# Editing a minibinder against a bacterial DUF1353 domain-containing protein

The target is a bacterial DUF1353 domain-containing protein.

Target sequence: MLAFGDNKTWITDKDMEYVIGKTSAKIVVPKGFVTDFASIPQFFWSFGLSPNGQYSRAAIIHDYLYWAQGCSRKQADRLLAIAMQESNVCFLVKWIVFYGVDWFGDGAWQSNAKEKAAGMPRVIPEPYSNLDNNPNVHWPEYRQKLIKEGVKDPVFDSSPPYCKYGDSTTVP

Starting binder sequence: ESIDERIERLKRRMKREIKEADRLMDALYDAEARARRSGSDADRRRVERATERLRRFRRRNRRRMAATYVVLLALVALQAA

Backbone model:
């Protein structure tokens, strides 16, 4: 993960793979995904959410699912619970955060849908995903540059097979 | 008021507080972006004011939101029993 100059947004510097439980199914957060953890309401961040926090990997996966929107929002929320369980997040924190997104995540989901309809990129292709030449750039300004240069998101899978594991909070 | 109705009322209260926190955070981010463009002392003072509004909101509301959320979780647990 590389930080933007705003210290509020980060970009993945390689694909992040999560194999779900003991299945062969995996979620891949692509290199170049820009995350700000906003799929989780800020009230719940104090339970260990940070770039290097206990459940940051699960939170990045959740933020990606909220952007890609190939699964339902409810499936994405349950996949967060599963990923937190497999990251050894304690029982109480897992449920506090899960119900937080399950009950209150629709605003972030709808906001992402509006941004996607407006053509705003969030998965940045090479060479733009490489911030070596822009080490202190802030995401809002960089995103506007990308829009002006015609940079677009990839085509997301509209129903990836792993979504079905979000029909339960039980690790498969 | 039924347990279901109380759960929904407390959820609506939480939603309002979360939305207000988001609005204050967005206002802060917008002020910061403007200050980066202008570099002016007036815009830096706007950032300071937006920061203080967010801090004050969090101080005033954190205990109440936590209490509301604990009650919500307790009511859901009661329904499961």
């Amino acid at each position: 993960m590389l930080a933007f100059g705003d210290n509020k947004t980060w970009i993945t510097d390689k694909d992040m793979e999560y194999v779900i439980g003991k299945t062969s199914a995996k979620i891949v957060v692509p290199k170049g995904f820009v995350t700000d953890f906003a799929s989780i309401p800020q009230f719940f961040w104090s339970f260990g959410l940070s770039p290097n926090g206990q459940y940051s990997r699960a939170a990045i996966i959740h933020d990606y699912l909220y952007w890609a929107q190939g699964c339902s929002r409810k499936q994405a929320d349950r996949l967060l619970a599963i990923a937190m369980q497999e990251s050894n997040v304690c029982f109480l924190v897992k449920w506090i955060v899960f119900y937080g997104v399950d009950w209150f995540g629709d605003g972030a989901w709808q906001s992402n849908a509006k941004e996607k309809a407006a053509g705003m990129p969030r998965v940045i292709p090479e060479p733009y995903s490489n911030l070596d030449n822009n080490p202190n750039v802030h995401w809002p300004e960089y995103r506007q540059k990308l829009i002006k240069e015609g940079v677009k998101d990839p085509v997301f899978d509209s129903s990836p097979p792993y979504c079905k594991y979000g029909d339960s909070t039980t690790v498969p | 008021e039924s347990i279901d109705e109380r759960i929904e009322r407390l959820k609506r209260r939480m939603k309002r507080e979360i939305k207000e926190a988001d609005r204050l955070m967005d206002a802060l981010y917008d002020a910061e972006a403007r200050a980066r463009r202008s570099g002016s002392d007036a815009d830096r003072r706007r950032v300071e004011r937006a920061t203080e509004r967010l801090r004050r909101f969090r101080r005033r509301n954190r205990r109440r939101m936590a209490a509301t959320y604990v009650v919500l979780l307790a009511l859901v647990a009661l329904q499961a029993a």

Every structure and every effect on binding described here is a computed estimate, and none has been measured.

## Variant 1: I18S and E32Q

I18S with E32Q is predicted to be far worse than the parent sequence, meaning the best design so far. In the parent, I18 on the binder's first helix rests against the target's P41 and F104, while binder E32 forms a salt bridge with target K8. Serine gives up hydrophobic bulk and glutamine gives up charge. The variant has no reliable placement on the target, and either edit could be responsible.

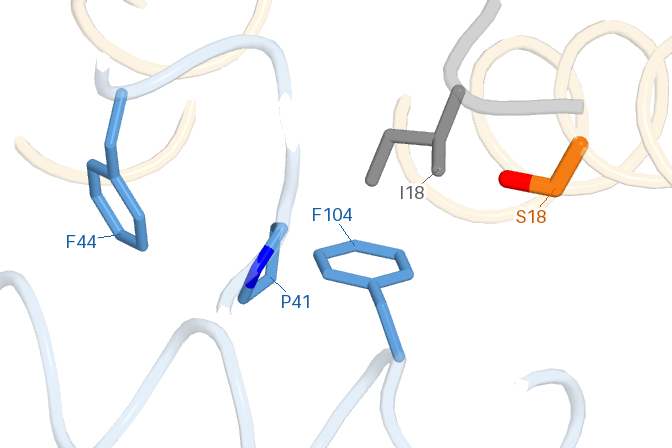
I18S near target P41, F44 and F104, with the old side chain in gray, the new one in orange and target residues in blue. Here and below, any dashes link polar atoms that lie close in one sampled model; the text follows the consensus of the predictions, so the two can differ.

## Variant 2: E32D and R36K

The E32D and R36K variant shows reduced predicted binding. Binder R36 normally lies against target H138, hydrogen-bonds to it and pairs with target E141. Lysine only grazes the target's G5, N7 and H138, and aspartate at 32 loses the K8 salt bridge, just brushing target N7. Both charges are preserved, so reach and shape probably matter too.

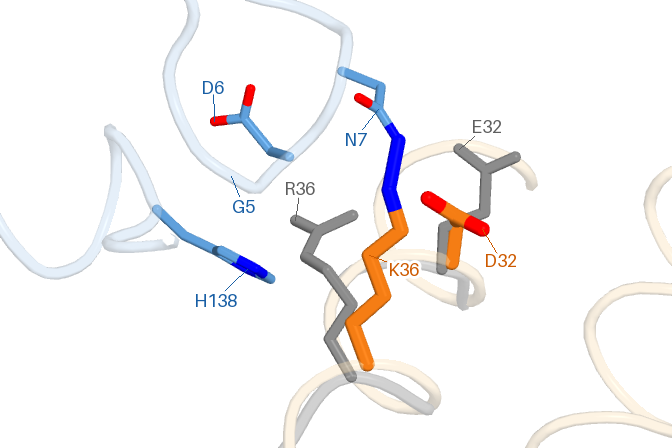
R36K and E32D near target G5, D6, N7 and H138, with the old binder laid onto the new pose.

## Variant 3: K11Y and M25L

With K11Y and M25L, the binder is expected to fall far short of the parent sequence. Tyrosine keeps the contacts that binder K11 makes with target W103 and F104, and adds a hydrogen bond to the W103 backbone. Leucine, like M25, sits against target Q42. Binder M14 does lose target F43, but these contacts do not readily explain so large a drop.

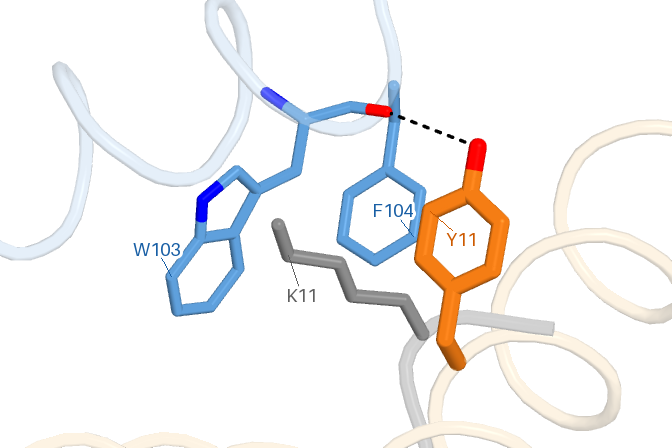
K11Y beside target W103 and F104.

## Variant 4: I18Q and Y29M

The prediction for I18Q with Y29M is much worse. Glutamine still meets target F104 but leaves P41, and methionine loses the hold that binder Y29 has on target K8. Contacts shift elsewhere too: binder A66 gains target F47, for example, while binder R36 loses its hydrogen bond to H138. A polar amide may suit the hydrophobic patch around position 18 poorly, though removing the tyrosine could matter as much.

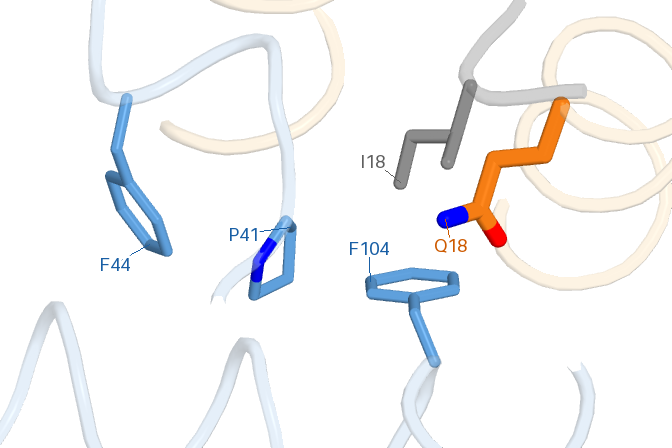
I18Q near target P41, F44 and F104.

## Variant 5: E32Q and M65K

The E32Q and M65K variant shows sharply reduced binding in the model. Neutral glutamine makes no lasting contact in place of the salt bridge to target K8. On the binder's second helix, lysine still lies against target F43, as M65 does, but brings a charge to an aromatic surface. The binder's R36 and R58 also lose their hydrogen bonds to target H138 and Q42, respectively. Both edits plausibly contribute.

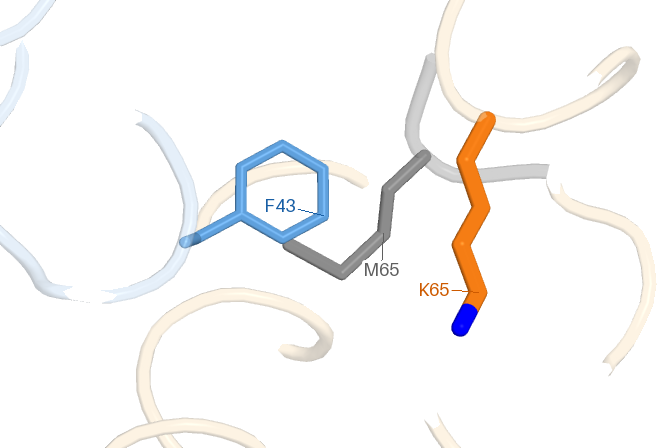
M65K beside target F43.

## Variant 6: M14R and L73A

Carrying M14R and L73A, the binder is predicted to underperform the parent sequence badly. Binder M14 normally contacts the target's F43 and F104, and binder L73 its Y99 and W103. The model cannot place this variant with confidence. Adding a charge at one aromatic patch while removing bulk from another probably undermines the hydrophobic packing.

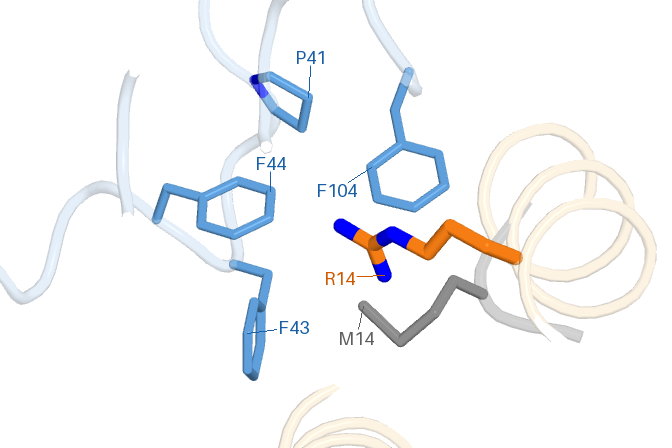
M14R near target P41, F43, F44 and F104, with the variant laid onto the earlier design's pose.

## Variant 7: A33G and R62Y

For A33G with R62Y, the computed verdict is better. Binder R62 hydrogen-bonds to target S46, whereas tyrosine settles against target F43, a reasonable partner for an aromatic ring. Position 33 stays marginal, skimming target H138 in place of E141. Binder I18 also gains target F44, binder D26 pairs with target K8, and binder Y29 hydrogen-bonds to target D6. The ring is an appealing explanation, but its effect cannot be separated from the glycine's. Both edits enter the parent sequence.

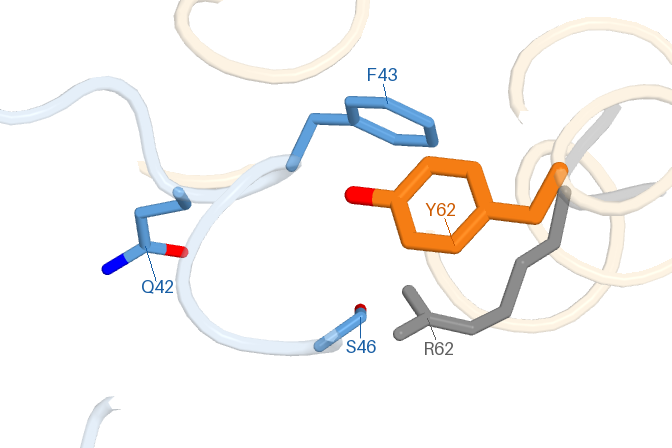
R62Y near target Q42, F43 and S46.

## Variant 8: A66V and L72M

The A66V and L72M variant shows essentially unchanged predicted binding. Valine makes firm contact with target F43, which binder A66 hardly reaches, and methionine takes over from leucine against target W103. Binder L73 and V76 gain target I96 and Y99, respectively. These modest hydrophobic swaps seem tolerated, but the added contacts bring no clear benefit, and neither edit is kept.

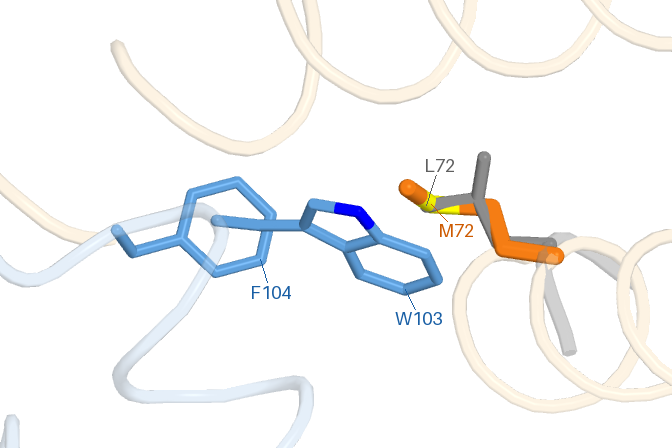
L72M beside target W103 and F104.

## Variant 9: M25Y and L72F

With M25Y and L72F, the binder is expected to perform far below the parent sequence. Binder M25 lies against target Q42 and binder L72 against target W103, but with rings at both positions no dependable pose emerges. Since methionine appears acceptable at 72, a rigid, bulky ring may be the difficulty there, or the fault may lie with the tyrosine at 25.

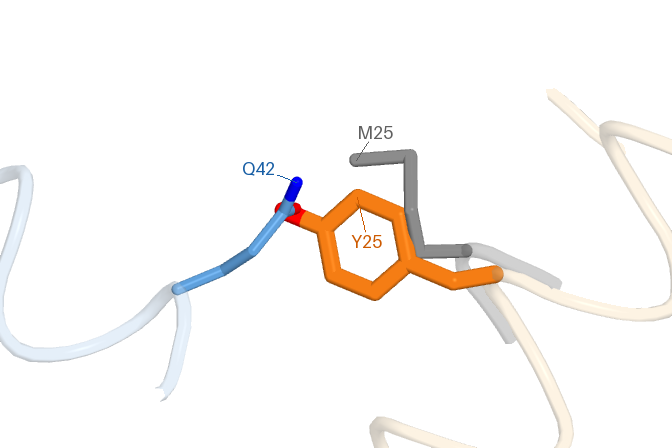
M25Y near target Q42, with the variant laid onto the earlier design's pose.

## Variant 10: Y29T and M65R

Y29T with M65R is predicted to be much worse. Binder Y29 now touches the target's D6, K8 and P140 and hydrogen-bonds to D6, while the shorter threonine scarcely reaches K8. Arginine at 65 stays against target F43. Binder E32 replaces D26 as the partner of K8, and binder I18 loses target P41 and F44. The result echoes the earlier removal of Y29 and the earlier positive charge at 65, without isolating either.

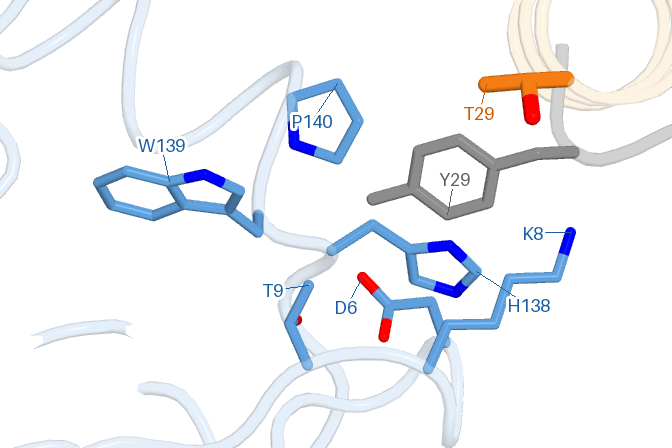
Y29T near target D6, K8, H138 and P140.

## Variant 11: I18L and R23A

The I18L and R23A variant shows about the same modelled binding as the parent sequence. Leucine retains isoleucine's contacts with target P41, F44 and F104 and adds F43. Binder position 23 has no stable contact before or after. Unlike serine and glutamine, leucine preserves both size and hydrophobicity, which probably explains why it is tolerated. Neither edit is carried forward.

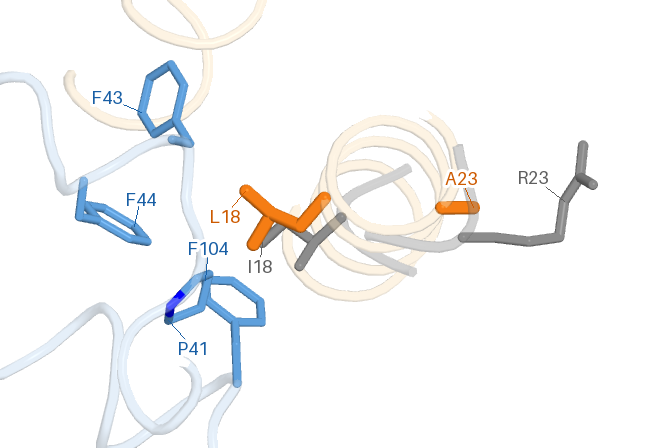
I18L and R23A, shown with target P41, F43, F44 and F104.

## Variant 12: A21Q and D22S

With A21Q and D22S, the binder is predicted to outperform the parent sequence. Glutamine reaches target Q42, where binder A21 makes no persistent contact. Serine gives up the faint contacts of binder D22 with target P41 and Q42. Binder E32 regains the salt bridge to target K8 as D26 loses it, and binder Y29 leaves target D6. The longer side chain at 21 may help, as may removing the charge at 22. Both edits join the parent sequence.

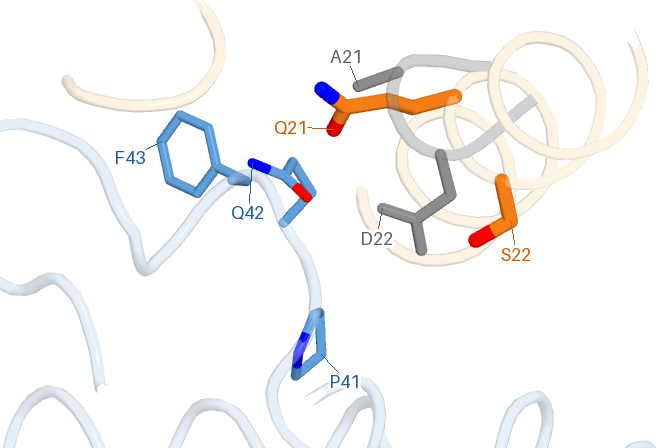
A21Q and D22S near target P41, Q42 and F43.

## Variant 13: I18A and G33A

The prediction for I18A with G33A is far worse. Alanine at 18 loses the contact isoleucine makes with target F104. Position 33 only grazes target E141 either way, although binder R37 loses its salt bridge to that residue. Lost hydrophobic bulk at 18 fits the earlier variants, but undoing the glycine may also carry a cost.

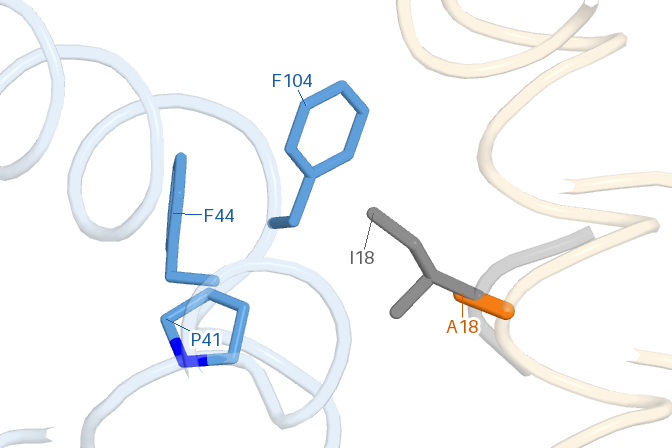
I18A near target P41, F44 and F104.

## Variant 14: Q21T and A66F

The Q21T and A66F variant shows weaker predicted binding. Threonine hardly reaches target Q42, against which binder Q21 rests. Phenylalanine at 66 makes a full contact with target F47, which alanine only brushes. Either the new ring fails to make up for the shorter residue at 21, or it is itself a poor fit.

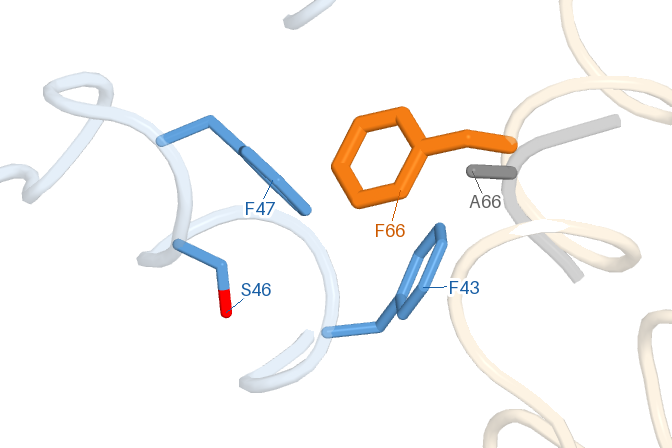
A66F near target F43, S46 and F47.

## Variant 15: R36Y and Y62N

Given R36Y and Y62N, the binder is expected to underperform the parent sequence. Tyrosine at 36 still lies against target H138, but loses arginine's hydrogen bond to it and the salt bridge to target E141. Asparagine at 62 merely skims the target's F43, S46 and F47, replacing firm ring contact with F43. A new hydrogen bond from binder Q21 to the F43 backbone apparently does not offset these losses.

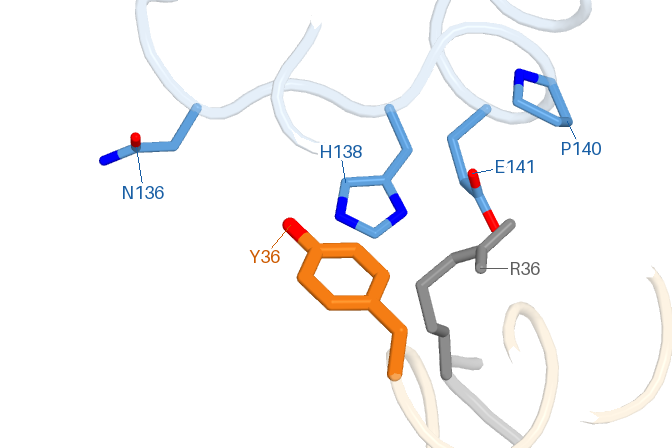
R36Y near target N136, H138, P140 and E141.

## The final design

The best design is variant 12, which carries A21Q, D22S, A33G and R62Y. It is predicted to bind better than the starting design, and its interface is modelled with confidence.

Final binder sequence: ESIDERIERLKRRMKREIKEQSRLMDALYDAEGRARRSGSDADRRRVERATERLRRFRRRNYRRMAATYVVLLALVALQAA

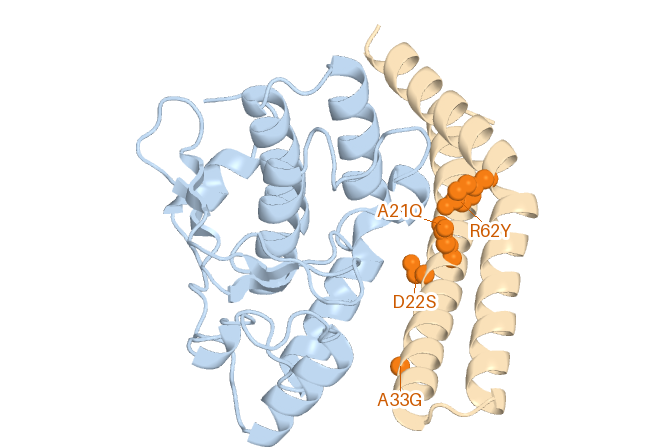
The final complex, with the target in pale blue, the binder in pale orange and the side chains that differ from the start as orange spheres.

## What this target wants from a binder

The predictions favor hydrophobic coverage of the target's F43, F44, Y99, W103 and F104, supplied by binder M14, I18, M65, Y69, L72, L73 and V76. Binder Y69, never edited here, is central and also hydrogen-bonds to the backbone of target I96 and G100. Position 18 appears to need isoleucine or leucine, and 72 accepts leucine or methionine. The favored design also has tyrosine at 62 against target F43, and glutamine at 21 with methionine at 25 against target Q42.

At the polar end, the predictions favor binder E32 paired with target K8, binder R36 with target H138 and E141, and binder R37 with E141. Binder Y29 supplies a ring against target P140.

Designs are predicted to fare worse with small or polar residues at 18, positive charges at 14 or 65, rings at both 25 and 72, or replacements for Y29, E32 or R36. Because every variant combines two edits, these preferences are inferences, and they are strongest where several variants agree.